The target was protein Syd from Colwelliaceae, and the binder was a nanobody. The site combined a helical face with neighbouring strands and loops, offering both hydrophobic and charged side chains.

Target sequence: MNTSQQSLSNSIEQLLQQFIDTVQATKGALPEVEQDSEWISPCEQGQINAEGIIAWQPVAVDDELGFENVEKAIGYTIHNDIKTFFTSFYSDVIPAKCEHGELELLFTWNKDDFERLQQNIIGHLLMKQRLKQEPTLFFAVTDEDDINLVIKNDSGEVWVEPVGCEPKTLIAASLQEFIGTLSINYSD

Starting nanobody: QVQLQESGGGLVQAGGSLRLSCAASGSTYIVLIMGWYRQAPGKEREFVAAIRISRKTKYADSVKGRFTISRDNAKNTVYLQMNSLKPEDTAVYYCAVKLIAVEEDYYWGQGTQVTVSS

Modelled complex:
Amino acid sequence: MNTSQQSLSNSIEQLLQQFIDTVQATKGALPEVEQDSEWISPCEQGQINAEGIIAWQPVAVDDELGFENVEKAIGYTIHNDIKTFFTSFYSDVIPAKCEHGELELLFTWNKDDFERLQQNIIGHLLMKQRLKQEPTLFFAVTDEDDINLVIKNDSGEVWVEPVGCEPKTLIAASLQEFIGTLSINYSD
Amino acid sequence: QVQLQESGGGLVQAGGSLRLSCAASGSTYIVLIMGWYRQAPGKEREFVAAIRISRKTKYADSVKGRFTISRDNAKNTVYLQMNSLKPEDTAVYYCAVKLIAVEEDYYWGQGTQVTVSS
């Protein structure tokens, strides 16, 4: 892991810790999900309760995750920042906000979820190719159904991208910078 | 291509309950939004409830407090628990999903009939 990857991974870790701190401050406990025995995650903590609910927290990935299969499928390399984002931590989706609005960060829950993400990235990049648009890599969705947050593959810049379109609005010079501007958008 | 299969509809007395389910199959897509719409005879299709991948929910005013939407991300399945049913809830209920980062509109199921008798 080089210095740039370590800095981004550290920024992600700080945001995830802020999420846990916010949830603990709000409800006095870790965040919770319904457990699915067919969708187990390293994030799960403790025991399920009588209602089938289990606590969870983000955890560092301890699996061999990579994007070599994606890069083979599409015929070019993808930006290292997206690789760092999706391979550093397992987590549930994280609600956040920035000066431009609300967003949901698309972490992956377990190894099977990471494989599902890879298929979706391939599909997205092949659609961009078919539309003769520049390759972009999604990492978050917004409160508007048709609008994602992406990085441009060539530059690593963070942009707002309407689905099916070229990126429209630059919002940060890098994913690390963008992550550093976020606050947690947890309620109740 | 995503295919949607609704189940759980039927005939129920007013004040009763039904649980609808809808499974998305045919692909391994990340499903951003799963939801339910309904259409009564002679009326326009109307929104009922939706749930995002984050599990954030939205409900039509007419069903708040009576209906509960939930989802199972592993099975790409959405559920609608309908309690305190009224004759006005009689409609065909349609499952709808929106996939992440795809150019198209919602994918729609074929619908399941819910009939609430007085």

Numbering runs sequentially along each chain, with no antibody scheme. The structures and binding effects here, however plausible, were all predicted rather than measured. Each trial mutated the baseline, meaning the best design so far, and was compared with it.

In the first trial, the E103N mutation in CDR3 was predicted to spare affinity. Glu103 only grazed the target's Val163, as did the asparagine, so its charge apparently mattered little. The starting design remained the baseline.

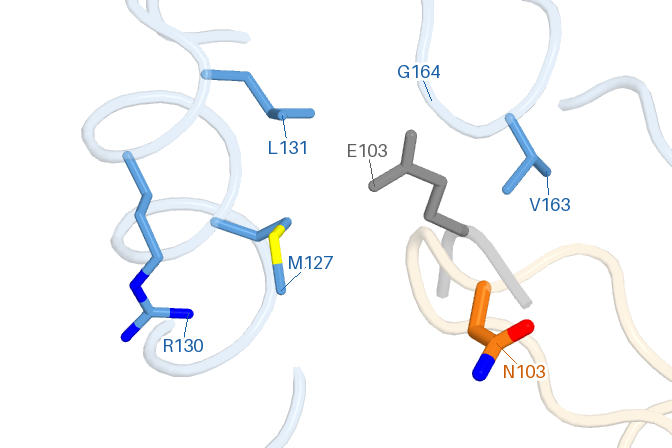
E103N near target Met127 and Val163, with the old side chain gray, the new one orange and target residues blue. Throughout, dashed lines are the polar contacts of just the one model drawn; only those that persist from model to model count as bonds in the text.

The I30Y variant probably bound about equally. In CDR1, Ile30 lay against the target's Leu117 and Asn120, with a backbone hydrogen bond to the latter. Tyrosine kept that bond and the Leu117 contact, leaned on Syd's Arg116 and hydrogen-bonded to its Asp113. The extra contacts brought no clear gain, and the mutation was dropped.

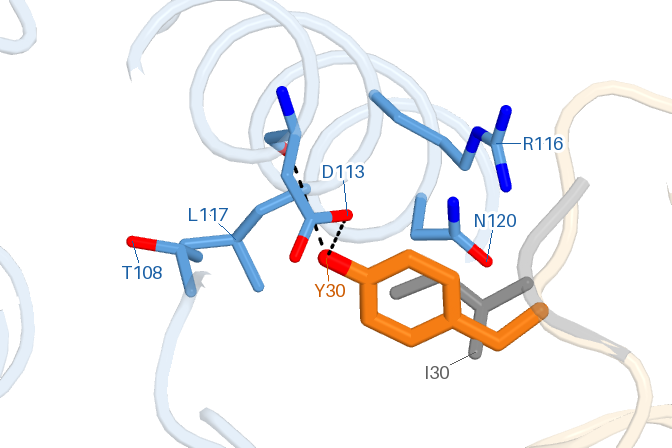
I30Y with target Asp113, Arg116, Leu117 and Asn120.

For R52N, the predicted call was weaker binding than the baseline. Arg52 in CDR2 formed salt bridges with the target's Glu104 and Asp145 and hydrogen-bonded to its Thr142 backbone. Asparagine managed only a hydrogen bond to Glu104, presumably lacking the length and charge to span both acids.

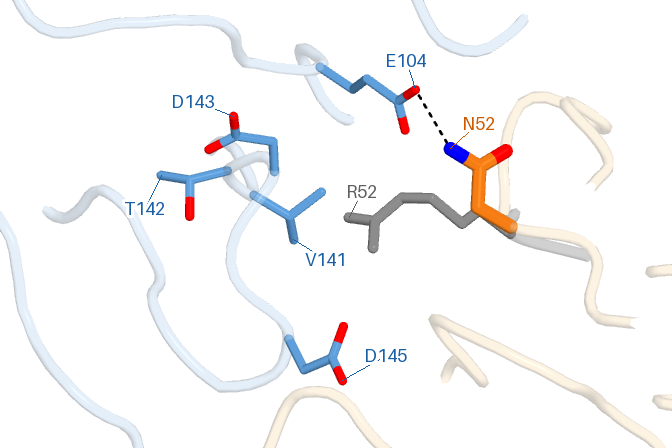
R52N with target Glu104, Thr142 and Asp145.

With R52V+S54R+K98Y, modelled affinity fell sharply, and no reliable pose emerged. In the baseline, Arg52 had its salt bridges, Ser54 touched the target's Val93 and hydrogen-bonded to its Glu104, and Lys98 in CDR3 rested against Syd's Asp145 and Asp146. With all three changed, no one mutation could be blamed.

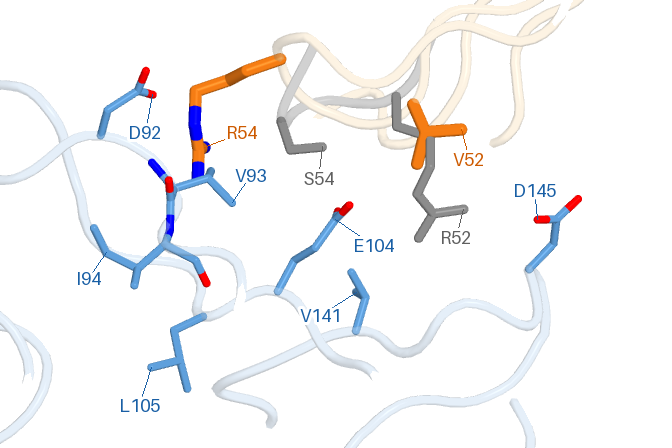
S54R and R52V laid onto the earlier design's pose, with target Val93, Glu104 and Asp145.

The thing to know about R52T is that it weakened the predicted interaction. Threonine hardly reached the target's Glu104 and replaced none of arginine's bonds, while the binder's Ile100 lost contact with Syd's Leu106. A short, neutral side chain again seemed a poor match for this acidic patch.

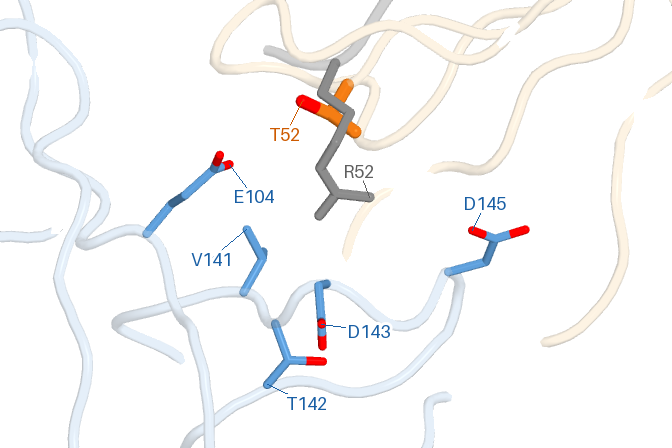
R52T with target Glu104, Thr142 and Asp145.

The S54D+R55H interface was predicted to be far worse than the baseline's, and the binder could not be placed with confidence. Arg55 in CDR2 had formed a salt bridge with the target's Asp92, which a mostly neutral histidine would struggle to keep. Aspartate at 54 may also have been repelled by Syd's Glu104.

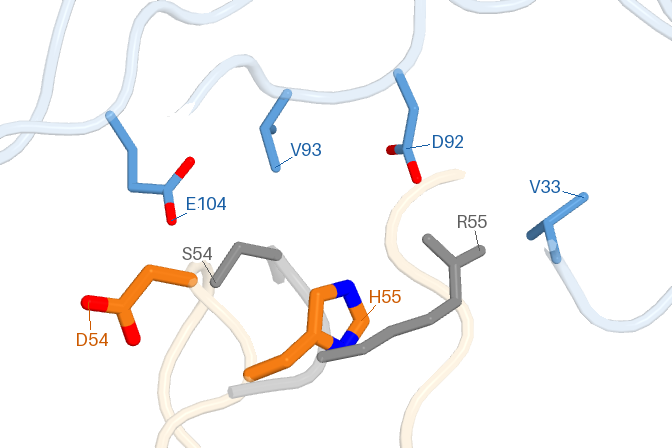
S54D and R55H with target Asp92, Val93 and Glu104.

The I100R mutation compromised computed affinity. Ile100 in CDR3 nestled against the target's Leu106, Phe138 and Val141. Arginine kept the last two but lost Leu106, and contacts made by the binder's Thr28, Ile30 and Lys98 also slipped. This hydrophobic patch likely preferred a compact, nonpolar partner.

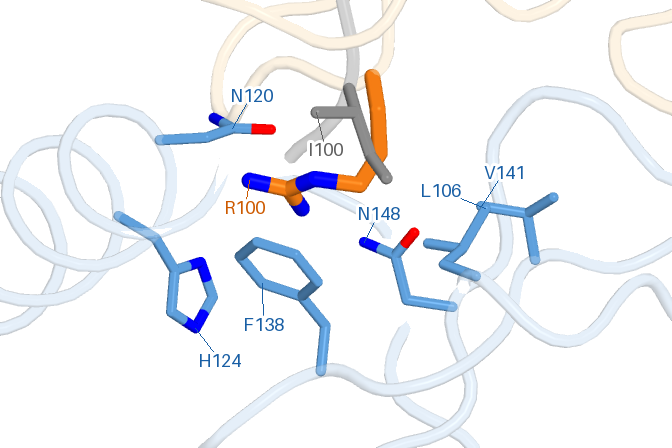
I100R with target Leu106, Phe138 and Val141.

The L32M+S54R+V102L variant was expected to bind much worse and gave no trustworthy pose. Leu32 in CDR1 had touched the target's Val141, while Val102 in CDR3 only brushed its Met127 and Val163. Those two swaps were conservative, making a bulky arginine in place of Ser54 the natural suspect, though it was never tested alone.

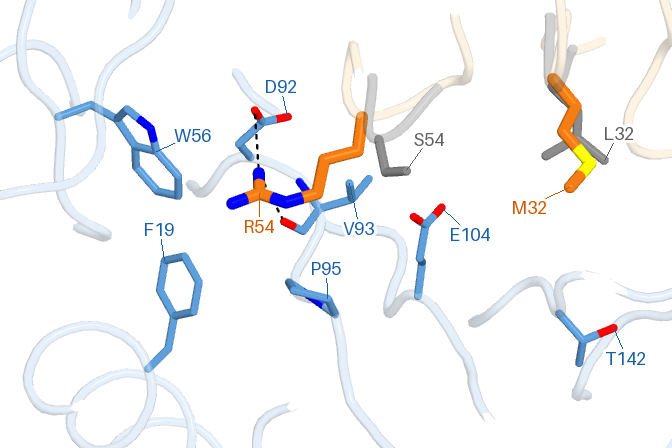
S54R and L32M with target Asp92, Val93, Glu104 and Thr142.

For T28D+Y29E in CDR1, the predicted call was essentially unchanged binding. Asp28 kept threonine's backbone hydrogen bond to the target's Asn120 and added a salt bridge with its Arg116. Glu29, like the tyrosine, only skimmed those two residues. Perhaps the new bridge barely repaid the cost of pulling charges from water. The pair was not kept.

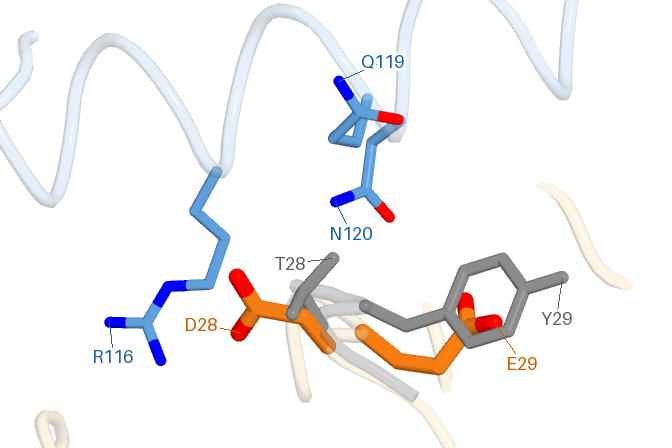
T28D and Y29E with target Arg116, Gln119 and Asn120.

With I33R+I100A, modelled affinity decreased. Ile33 in CDR1 had rested on the target's Asp145, yet arginine found no lasting contact despite its opposite charge. Ala100 lost isoleucine's hydrophobic packing, and the binder's Arg52 and Tyr106 both lost their bonds to Asp145. Either mutation could have contributed.

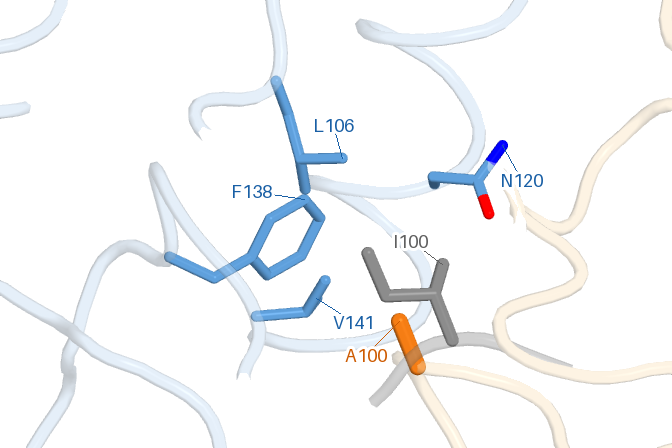
I100A with target Leu106, Phe138 and Val141.

What R52G+R55N+Y106H did was weaken the predicted interaction. None of the new residues held a steady contact, so both arginines' salt bridges went, along with the hydrogen bond from Tyr106 in CDR3 to the target's Asp145. The binder's Ile100 also slid off Syd's Leu106 and Val141. The starting design was still the baseline.

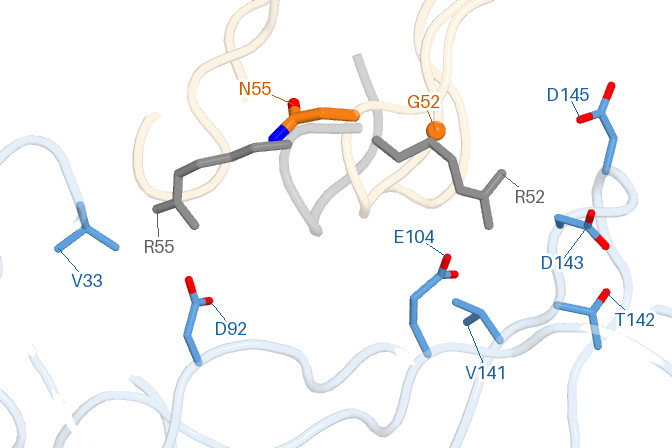
R52G and R55N with target Asp92, Glu104 and Asp145.

The L32N interface was likely better than the baseline's in the model, and this variant became the new baseline. Asparagine sat against the target's Val141 just as leucine had, so the local contact did not explain the gain. Elsewhere, the binder's Ile100 and framework Ala74 gained backbone hydrogen bonds to Syd's Asn120 and Arg116, respectively, while Thr28 lost its bond to Asn120. Tyr29 also settled against the target's Gln119, suggesting a small shift in seating.

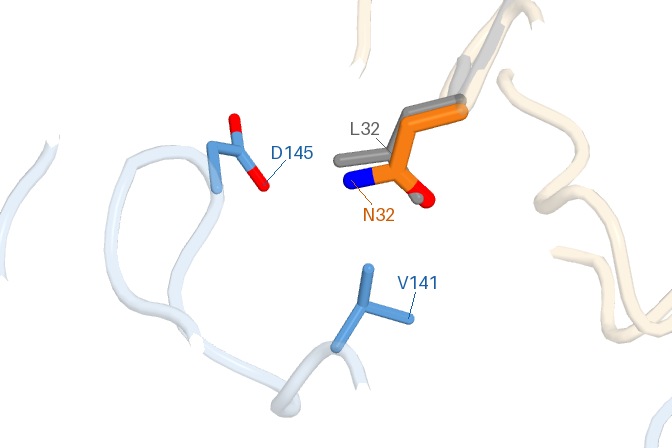
L32N with target Val141 and Asp145.

The I30M+R55K mutations boosted predicted affinity and were carried forward. Met30 kept isoleucine's contacts with the target's Arg116 and Leu117 and the backbone bond to its Asn120, and now reached Syd's Leu106. Arg55 had by then only a marginal contact with the target's Asp92, and lysine made no steady one. Methionine's flexible, nonpolar reach was a plausible cause, but neither change was isolated.

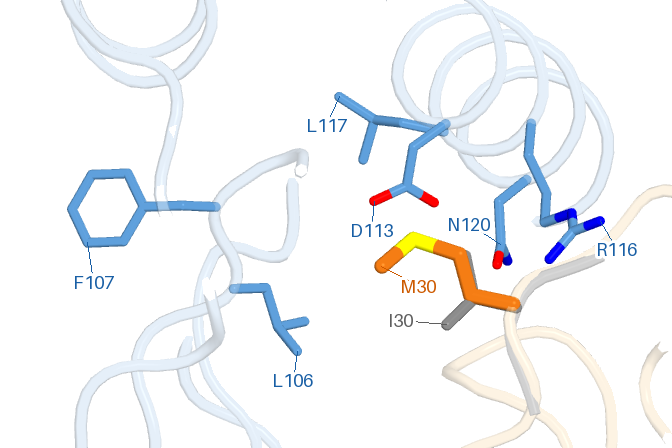
I30M with target Leu106, Arg116, Leu117 and Asn120.

The I100A variant probably bound far worse than this baseline. Alanine gave up the packing against the target's Leu106, Phe138 and Val141 and the backbone bond to its Asn120, making only a backbone bond to Syd's Asn148. The binder's Met30 also lost its bond to Asn120. As a lone mutation, this was good evidence that the patch needed hydrophobic bulk.

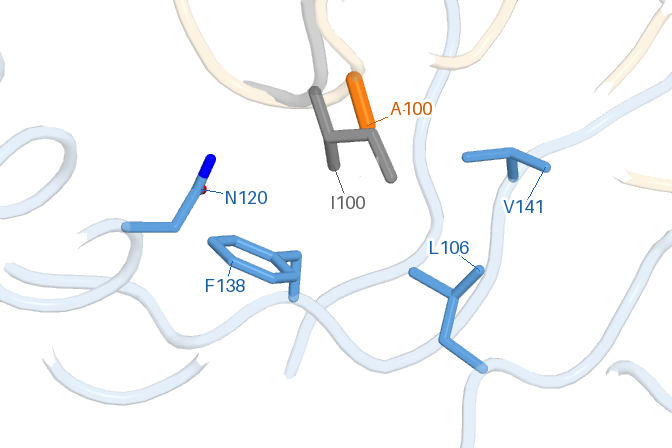
I100A with target Leu106, Asn120, Phe138 and Val141.

For T28V+R52S+S54D, the predicted call was much weaker binding, with no dependable pose. Thr28 had been lying against the target's Gln119. In CDR2, the changes removed Arg52's positive charge and put an acid where Ser54 had bonded to Syd's Glu104, plausibly turning attraction into repulsion.

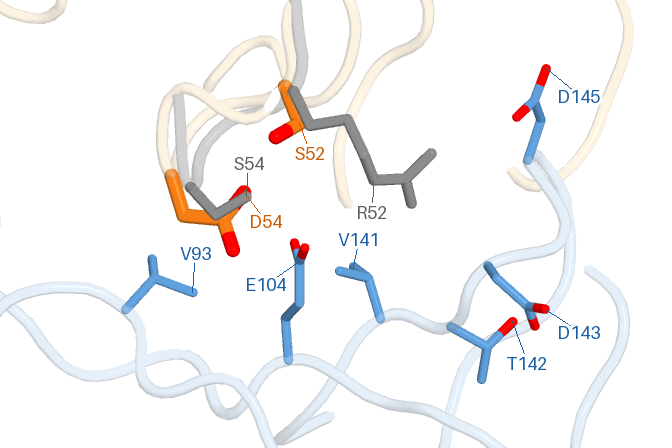
S54D and R52S laid onto the earlier design's pose, with target Val93, Glu104 and Asp145.

With T28N+L99P+V102I, modelled affinity increased, and all three mutations were kept. Asn28 traded threonine's contact with the target's Gln119 for a hydrogen bond to its Arg116. Ile102 lay against Syd's Gly123 and His124, as valine had. Pro99, like leucine, made no steady contact, though it may have stiffened CDR3. Meanwhile, the binder's Lys56 took over the salt bridge to the target's Glu104 from Arg52, which kept Asp145. The gain could not be assigned to any one change.

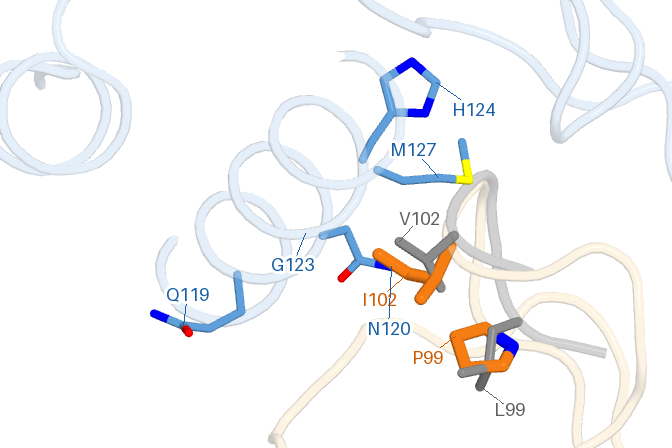
V102I and L99P with target Asn120, Gly123 and His124.

That variant, T28N+I30M+L32N+R55K+L99P+V102I relative to the start, was the best overall. It was predicted to bind far better than the starting design, with a confidently modelled interface.

Final nanobody: QVQLQESGGGLVQAGGSLRLSCAASGSNYMVNIMGWYRQAPGKEREFVAAIRISKKTKYADSVKGRFTISRDNAKNTVYLQMNSLKPEDTAVYYCAVKPIAIEEDYYWGQGTQVTVSS

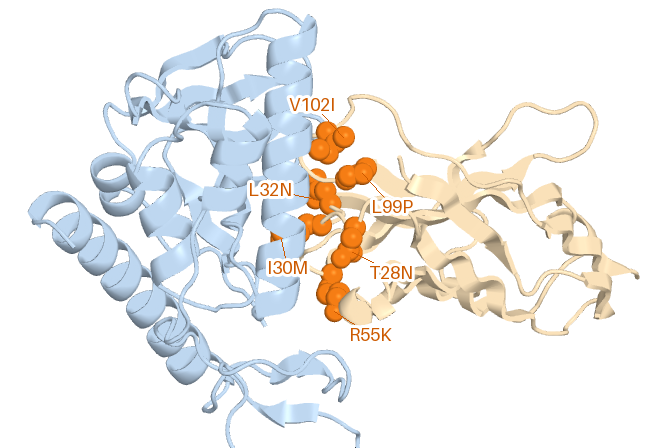
The final complex, with the target pale blue, the binder pale orange and side chains that differ from the start as orange spheres.

Overall, the predictions favored a branched hydrophobic residue at binder position 100, covering the target's Leu106, Phe138 and Val141, and a long cation at 52, facing its Glu104 and Asp145. They also favored keeping the small, hydrogen-bonding Ser54, although its replacements always came with other mutations. Along the target's helix, the best design used a polar Asn28 at Arg116, a nonpolar Met30 at Leu117, and Ala101 and Ile102 at His124, with backbone bonds from 30 and 100 to Syd's Asn120. Asparagine was preferred to leucine at 32. The things to avoid were short neutral residues at 52, alanine or arginine at 100, and probably aspartate or arginine at 54.